# Designing a minibinder for fructose-1,6-bisphosphatase

The target is fructose-1,6-bisphosphatase from Pseudomonadota.

Target sequence: MPSPLIDTVATLLAGIAADVVMPRFRQLAASDVSEKSPGEIVTVVDRAVEAALIPALTALRSGSRVVGEEGVSENPDLLHGLDRGEVWVVDPIDGTTNFVHGREDFGIMVALLRDGEALMSWIQFPVNGGIAVAEHGSGAYWNGARLQLSERDAARPQALRGVVKTGFMPEPMRSRIDARAQRHVADRIPGTQSACGDYLSYARGESDLGLYWRMLPWDHAPGSLLLTEAGGHVARHDGSPYQVAMPGTGLLVARSHAVWQQAQRELLQP

Starting binder: SKLFEAYIKIIKKRYKKMSPEQRKKLDIKFSDSDDGDGDGVLDKLEKLRKAFKKNGKKDKSAYIEIKKLFRRLSKNN

Modelled complex:
């Protein structure tokens, strides 16, 4: 059963979604959108959501701090010490490109860490009002309904369906993995173009796997806890544990350990 | 406003979990006047809700006050 903090943050996120996000959805002016680096967009809404969350979340946990995507863009030093104390990791608008283009697959993502371990996570979808939550050792829930993946379906090799993101991989790795995905992933999909939508799809068993190179904590900490608590498997490409506080690249996530092992063998082995 | 109401909902939930002694101490602290034996925190919330409805989205003073109250009550165990 989720702790009372799960419900408190869920209530807060619903309020922010309704008052800060939705009035601007499909109502953005050109001046509301900018690039923080080549190909990486941000809007006034991303900044406003993060700005609203910082004081509210720190008030909920005395001594905690917030590490958000937009704050780190301005001060990379905020990434130091994710392994110490209580840290809220925030992606104020995951799927910003979808948001800017009026597509509905975007969300607010939050994870609470203690000493580098994810304890709780929230993924709030502003358009439909849905929320996915997870608490370490207490399960994963979508709109109050428990998410629980079946291992037996995933233990039999089938046509794999999933998201294989190679765009940030260096050559020759990118080309090698693209070729292997063409041979071994029968239904390589673009996904929702958002971590929030893709992780929900994995946790609901609608997609089998996701392969990633960049492991930004605000993109992966909330979803990795959700998927793990739903019965999925999350690990580095070499099979070592995903540790939110540890820098690096290469994450493979799957709806089961058996699917994870199949995907590793077929996509990642030399 | 869903966010303003979210703050109210969270504050009320925390206040109602407090012991009678804790509630009394907070009611004294947040009472501007002697409303008899009324609930000082709860009366403050209603005044803030009315002020927010009257002034609309442009008046941030009600938000400042509700956030201040939120901070004080949210750090209580």
């Amino acid at each position: 059963m989720p702790s009372p903090l799960i419900d408190t943050v869920a209530t807060l996120l619903a309020g922010i979604a309704a008052d800060v996000v939705m009035p601007r959805f499909r109502q953005l002016a050109a001046s509301d959108v900018s690039e923080k680096s080549p190909g990486e967009i941000v809007t006034v809404v991303d900044r406003a959501v993060e700005a609203a969350l910082i004081p509210a979340l720190t008030a909920l946990r005395s001594g905690s701090r917030v590490v958000g995507e937009e704050g780190v863009s301005e001060n990379p030093d905020l990434l130091h010490g994710l392994d110490r104390g209580e840290v809220w990791v925030v992606d104020p608008i995951d799927g910003t490109t979808n948001f800017v283009h009026g597509r509905e697959d975007f969300g607010i993502m939050v994870a609470l860490l203690r000493d580098g371990e994810a304890l709780m996570s929230w993924i709030q979808f502003p358009v439909n009002g849905g929320i996915a939550v997870a608490e370490h050792g207490s399960g994963a829930y979508w709109n109050g309904a428990r998410l629980q993946l079946s291992e037996r379906d995933a233990a039999r090799p089938q046509a794999l369906r999933g998201v294989v993101k190679t765009g940030f991989m260096p050559e020759p790795m990118r080309s090698r993995i693209d070729a292997r995905a063409q041979r071994h992933v029968a239904d390589r999909i673009p996904g929702t173009q958002s971590a929030c939508g893709d992780y929900l799809s994995y946790a609901r068993g609608e997609s089998d796997l996701g392969l990633y190179w960049r492991m930004l904590p605000w993109d992966h900490a909330p979803g990795s806890l959700l998927l793990t608590e739903a019965g999925g498997h999350v690990a580095r490409h070499d099979g070592s544990p995903y540790q939110v506080a540890m820098p690096g690249t290469g994450l493979l996530v799957a709806r089961s350990h058996a699917v994870w092992q199949q995907a590793q063998r077929e996509l990642l082995q030399p | 406003s869903k966010l303003f109401e979210a703050y109210i909902k969270i504050i009320k939930k925390r206040y109602k979990k407090m012991s009678p002694e804790q509630r009394k101490k907070l009611d004294i602290k947040f009472s501007d006047s002697d409303d008899g034996d009324g609930d000082g925190v709860l009366d403050k919330l209603e005044k803030l809700r009315k002020a927010f409805k009257k002034n609309g989205k442009k008046d941030k003073s009600a938000y400042i006050e509700i956030k201040k109250l939120f901070r004080r009550l949210s750090k209580n165990n």

Every structure and every effect on binding described here is a computed prediction, not a measurement.

## K2Q+K9L

The parent, meaning the best design so far, is at first the starting binder. In its first helix, K2 rests against target A18 and makes a backbone hydrogen bond to target D19, while K9 grazes target T11. Is K2Q+K9L likely to strengthen binding?

No, it probably weakens it greatly, and the parent stays. The mutant cannot be placed reliably on the target. Losing two positive charges may matter, but neither substitution can be blamed individually.

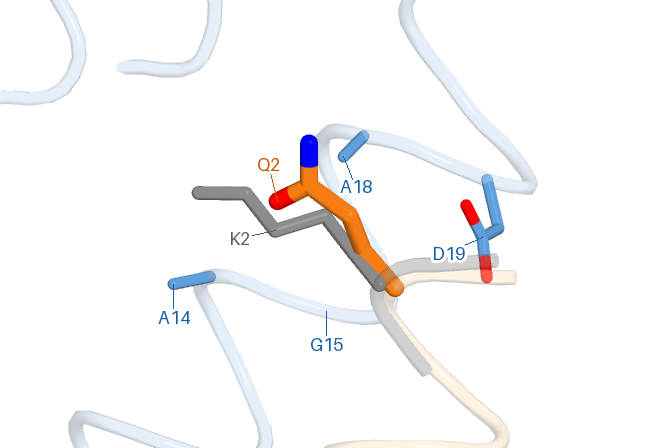
K2Q beside target A14, G15, A18 and D19, with the old side chain gray, the new one orange and the target's residues blue. Only one of the repeated predictions is pictured each time, with dashes for its possible hydrogen bonds; the discussion ignores those that don't recur across predictions.

## F70L

F70, in the binder's fourth helix, lies against target A56, A59 and L60. Does F70L damage the interface?

No, it likely benefits binding, and this mutant becomes the parent. L70 covers target P55, A56 and A59. Binder S74 gains contact with target T58, although binder I10 leaves target T8. The smaller leucine may let the helix settle better against this patch of short side chains.

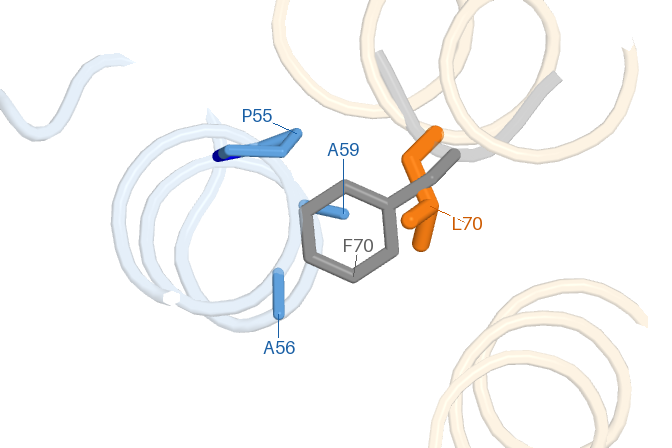
F70L near target P55, A56 and A59, with the old binder overlaid on the new pose.

## S74G

Further along that helix, binder S74 touches target T58 and shares a backbone hydrogen bond with target G63. Is the S74G mutant predicted to gain or lose affinity?

It loses a great deal in the prediction and is dropped. G74 keeps the bond to G63 but gives up T58. That lost contact, or glycine's tendency to loosen helices, could be costly in this particular parent.

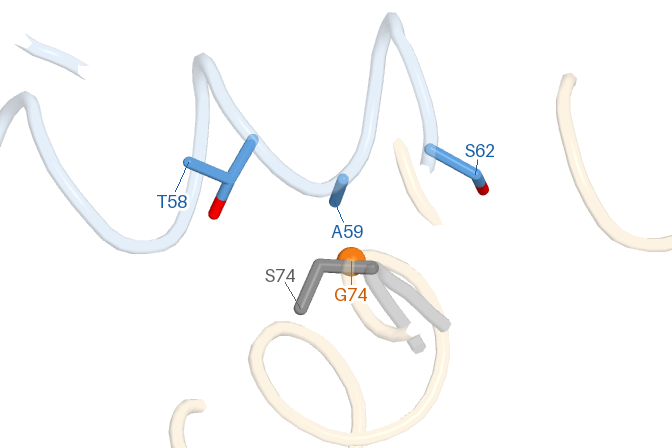
S74G beside target T58, A59 and S62.

## A6F+Y7M+K13R

Binder A6 sits against target T11 and L12. Binder Y7 lies on target L12 and A56 and hydrogen-bonds to the backbone of A52, while binder K13 brushes target T8. Should A6F+Y7M+K13R give a tighter or a looser binder?

Far looser, by prediction, so the parent is kept. No dependable bound structure emerges. Phenylalanine may crowd the alanine's site, and methionine lacks tyrosine's hydroxyl, but this mutant cannot separate the three effects.

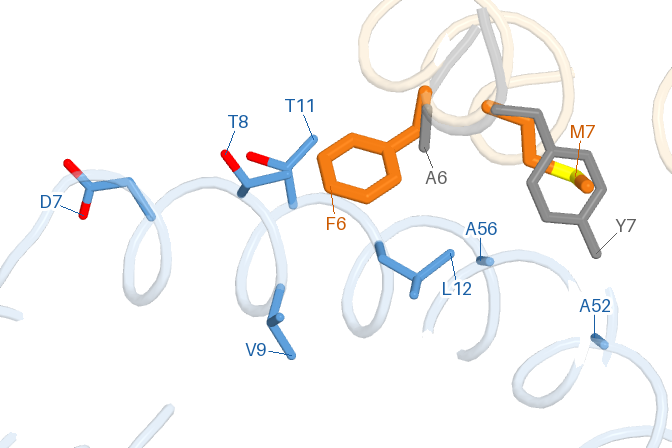
A6F and Y7M overlaid on the parent's pose, near target D7, T8, V9, T11, L12, A52 and A56.

## K13I+R72H+S74G

Binder K13 only skims target T8, binder R72 has no lasting contact, and binder S74 meets target T58 and G63. Is K13I+R72H+S74G an expected improvement or a regression?

A predicted improvement, and all three substitutions pass into the new parent. I13 packs against target T8, whose methyl group may suit a nonpolar partner. G74 keeps its bond to target G63, and both it and binder N76 form backbone hydrogen bonds to target S62. Since S74G alone fared badly, its effect seems to depend on one or both companions.

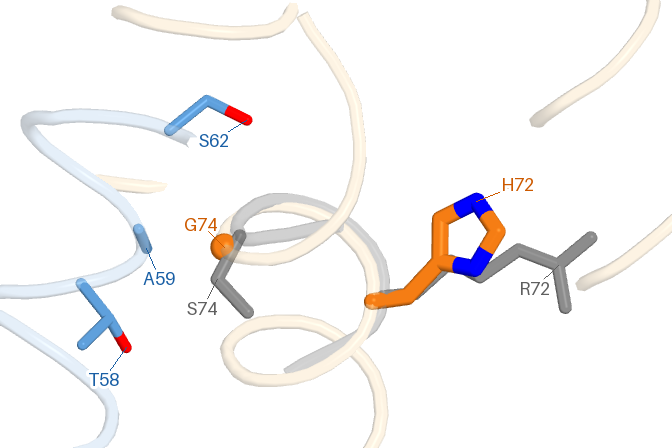
S74G and R72H, shown with target T58, A59 and S62.

## K2R+L3V

Binder K2 and L3 both make backbone hydrogen bonds to target D19, and L3 also nestles against target G15, I16 and D19. If we introduce K2R+L3V, should we expect the binder to improve?

No, expect no meaningful change, so the parent stays. V3 keeps the leucine's contacts. R2 keeps its bond and spreads over target A14, G15 and A18, while binder A6 loses target T11. Preserving the charge at 2 and the nonpolar character at 3 probably makes the pair tolerable.

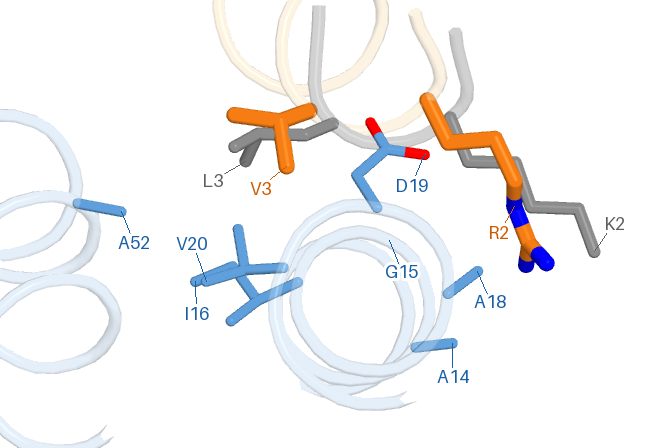
L3V and K2R among target A14, G15, I16, A18, D19, V20 and A52.

## L70F

Binder L70 covers target P55, A56 and A59. Is L70F likely to strengthen binding in the current parent?

No, it probably weakens it, and leucine is retained. F70 touches the same three residues, but binder I10 loses target A56 and binder G74 loses its bond to target G63. The larger ring may hold the neighboring parts of the binder away from the target.

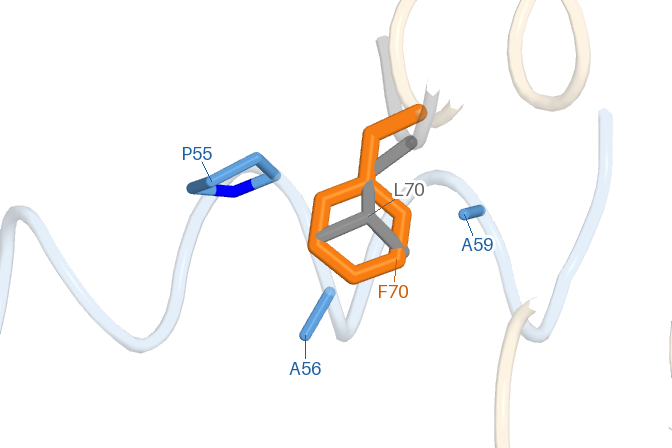
L70F against target P55, A56 and A59.

## I10N+L70F

Binder I10 fits against target L12, A56 and L60, and binder L70 shares A56 while also touching P55 and A59. Does I10N+L70F damage the interface?

Yes, binding likely suffers severely, and the mutant is discarded. It has no trustworthy pose. Because L70F alone cost less, I10N probably adds harm by bringing a polar amide into a hydrophobic patch.

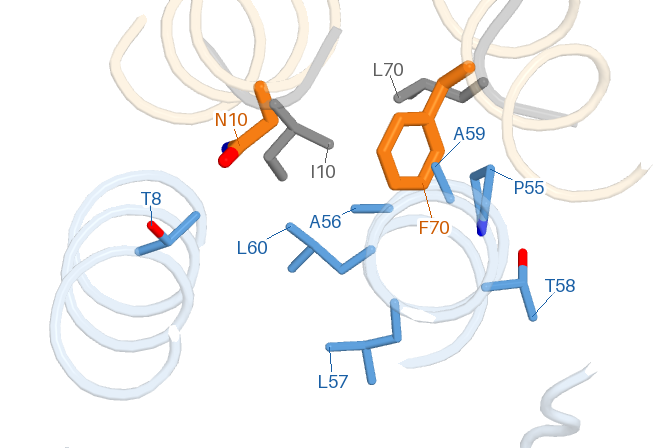
I10N and L70F overlaid on the parent's pose, near target T8, P55, A56, L57, T58, A59 and L60.

## Y7M

Binder Y7 leans on target L12 and A56 and hydrogen-bonds to the backbone of target A52. Is the Y7M mutant predicted to gain or lose affinity?

It is predicted to lose affinity, so tyrosine stays. M7 makes only a glancing contact with target A52. Methionine apparently replaces neither the ring's broad packing nor the hydrogen bond.

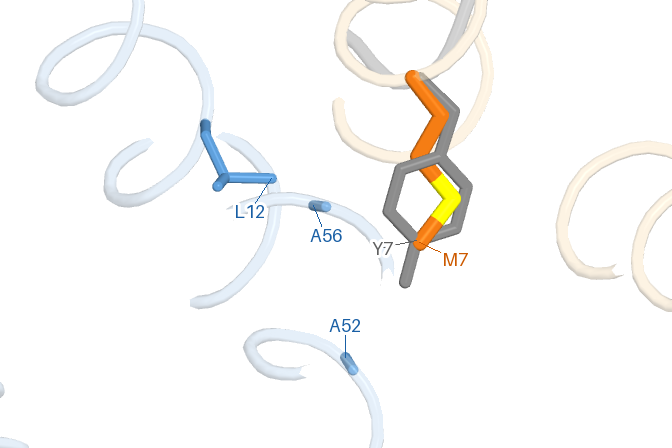
Y7M beside target L12, A52 and A56.

## I10L

Binder I10 contacts target L12, A56 and L60. Should I10L give a tighter or a looser binder?

Much looser, according to the prediction, and the parent stands. L10 keeps target A56 and L60 and picks up A59, but both it and binder A6 lose target L12. Leucine and isoleucine have the same size and branch at different carbons, so shape seems to matter here as well as hydrophobicity.

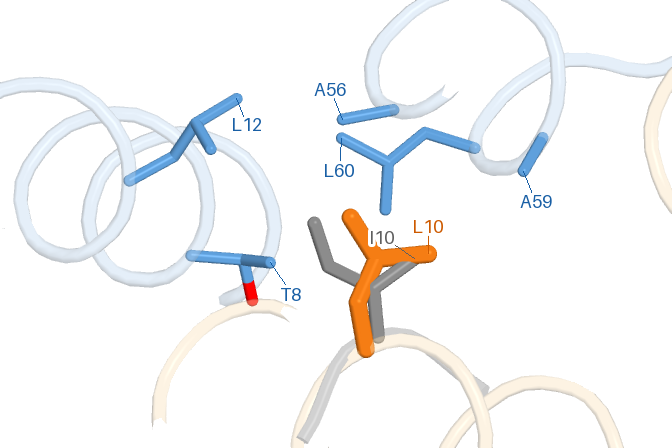
I10L among target T8, L12, A56, A59 and L60.

## K67R+G74A

In the binder's fourth helix, K67 grazes target P55, and G74 makes backbone hydrogen bonds to target S62 and G63. Is K67R+G74A an expected improvement or a regression?

Neither; it is predicted to perform on par and is not adopted. R67 packs against target P55. A74 touches target T58 and keeps the G63 bond but loses the one to S62. These gains and losses may cancel.

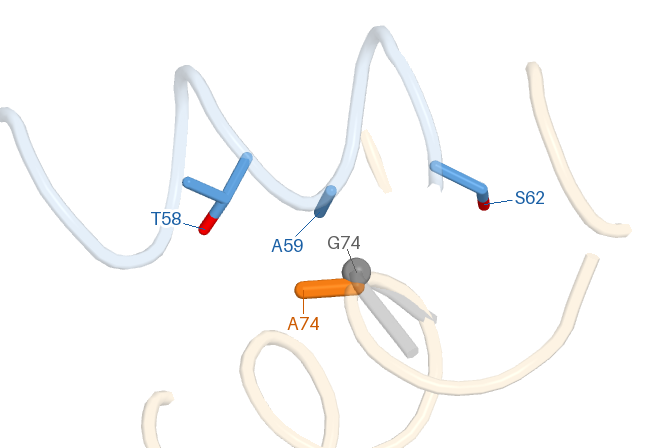
G74A beside target T58, A59 and S62.

## K9R+K75L

Binder K9 lightly touches target T8 and T11, and binder K75 just reaches target S62. If we introduce K9R+K75L, should we expect the binder to improve?

No, expect about the same binding, with the parent unchanged. R9 hydrogen-bonds to target T11, while L75 remains at the fringe of S62. A hydrogen bond at the rim competes with water, which may be why it adds so little.

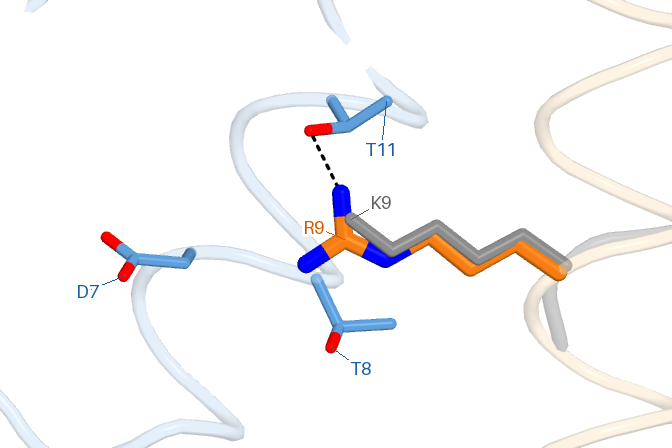
K9R near target D7, T8 and T11.

## L3H+F4I+R14Q

Binder L3 lies on target G15, I16 and D19, bonding to D19 through its backbone, and binder F4 brushes D19. Binder R14 rests on target A59 and hydrogen-bonds to its backbone. Is L3H+F4I+R14Q likely to strengthen binding?

No, it probably weakens it sharply, and the mutant is set aside. The binder shifts: H3 touches and hydrogen-bonds to target Q27, Q14 meets target I41, and I4 has no stable partner. Binder A6 and I13 lose target T11 and T8. Altering anchors at two points on the first helix may dislodge it.

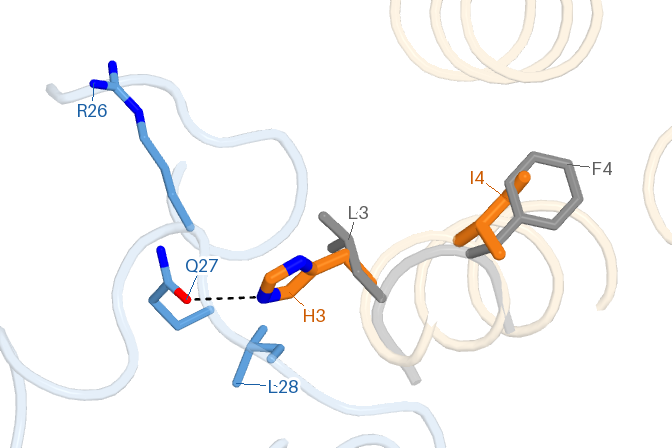
L3H and F4I near target R26, Q27 and L28, with the old binder overlaid on the new pose.

## N77H

The binder's last residue, N77, hydrogen-bonds to target S62. Does N77H damage the interface?

No, binding likely holds, though without a gain the parent stays. H77 only brushes target S62. The lost bond probably contributes little, as is common at a flexible chain end.

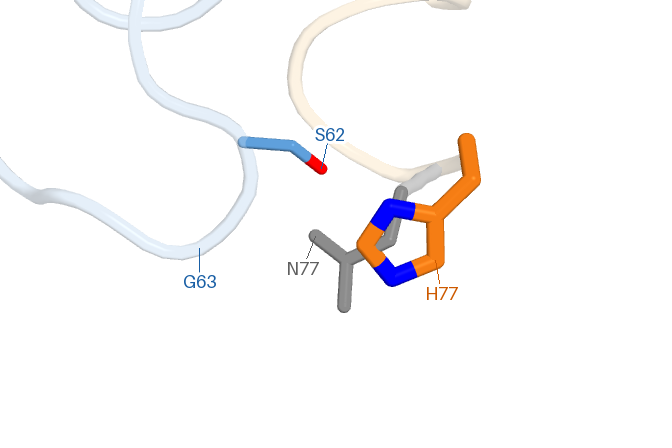
N77H beside target S62 and G63.

## R14K

Binder R14 lies against target A59 and hydrogen-bonds to its backbone. Is the R14K mutant predicted to gain or lose affinity?

Neither; predicted affinity is conserved, and arginine is kept. K14 reproduces both interactions, suggesting that either long, positively charged side chain can reach this backbone carbonyl.

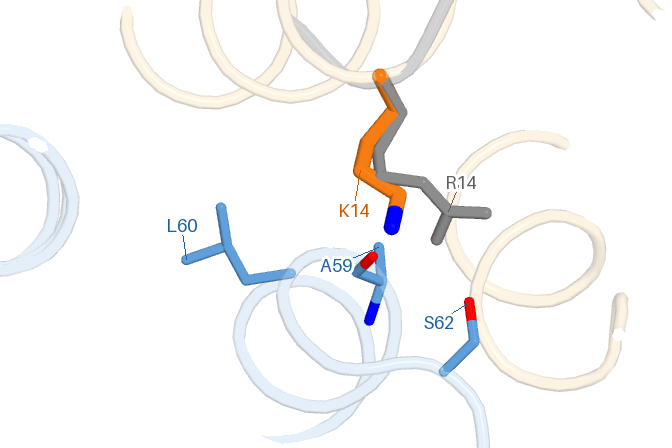
R14K near target A59, L60 and S62.

## L3H+K75H

Binder L3 covers target G15, I16 and D19 and makes a backbone hydrogen bond to D19, whereas binder K75 scarcely meets target S62. Should L3H+K75H give a tighter or a looser binder?

Far looser, by prediction, so the parent remains. The mutant finds no reliable position on the target. L3H is the likelier cause, since both mutants carrying it fare badly and position 75 accepted leucine. A polar ring may fit poorly over G15 and I16, though L3H is never tested alone.

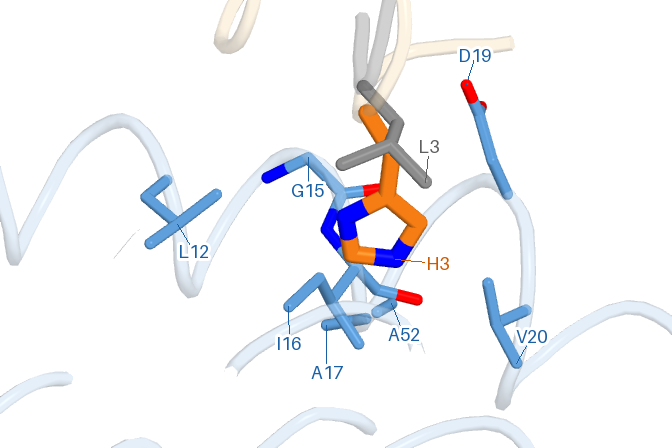
L3H overlaid on the parent's pose, among target L12, G15, I16, A17, D19, V20 and A52.

## D59A+K67V

In the fourth helix, binder D59 has no persistent target contact, and binder K67 skims target P55. Is D59A+K67V an expected improvement or a regression?

A predicted improvement, and both substitutions are kept. V67 packs against target P55, plausibly a good nonpolar match for the proline ring. The binder's new A59 still makes no steady contact but could stabilize its helix. Arginine at 67 also reached P55 in a mutant that gained nothing, so that contact alone does not explain the result.

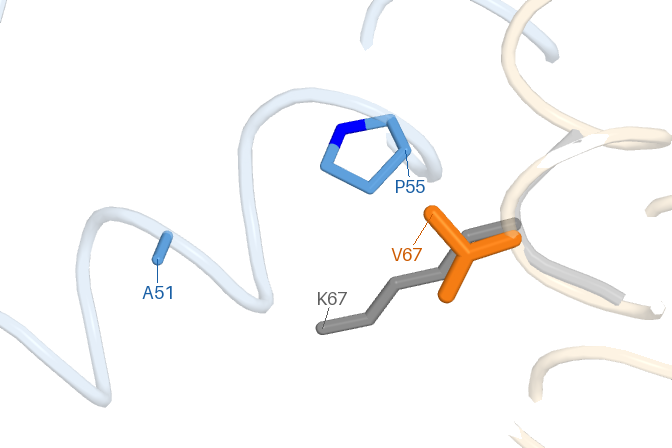
K67V beside target A51 and P55.

## What this target wants from a binder

The best design carries K13I+D59A+K67V+F70L+R72H+S74G. It is predicted to bind far better than the starting binder, with a confidently modelled interface.

Final binder: SKLFEAYIKIIKIRYKKMSPEQRKKLDIKFSDSDDGDGDGVLDKLEKLRKAFKKNGKKAKSAYIEIVKLLRHLGKNN

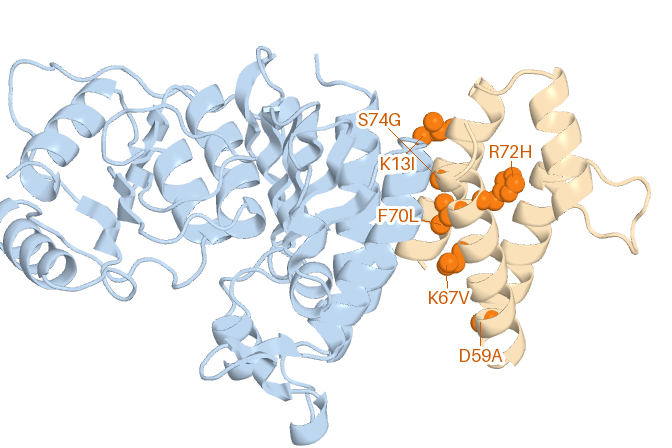
The final complex, with the target pale blue, the binder pale orange and side chains that differ from the start as orange spheres.

The predictions favor nonpolar side chains of the right shape along the binder's first helix. Position 3 takes leucine or valine over target G15 and I16. Alanine at 6, tyrosine at 7 and isoleucine at 10 gather around target L12, with the last two also touching A56. Isoleucine at 13 against target T8 belongs to a favorable combination. Arginine or lysine serves at 14, reaching the backbone of target A59.

On the fourth helix, the predictions favor leucine at 70 over target P55, A56 and A59, and support valine at 67 together with alanine at 59. Hydrogen bonds, many involving the backbone, tie the binder's first three residues to target D19 and its tail to target S62 and G63. The best residue at 74 depends on context, while 75 and 77 show some tolerance.

The predictions argue most directly against methionine at 7, leucine at 10 and phenylalanine at 70. On evidence from combined substitutions, they also discourage histidine at 3, phenylalanine at 6, asparagine at 10 and removing the positive charges at 2 and 9 together.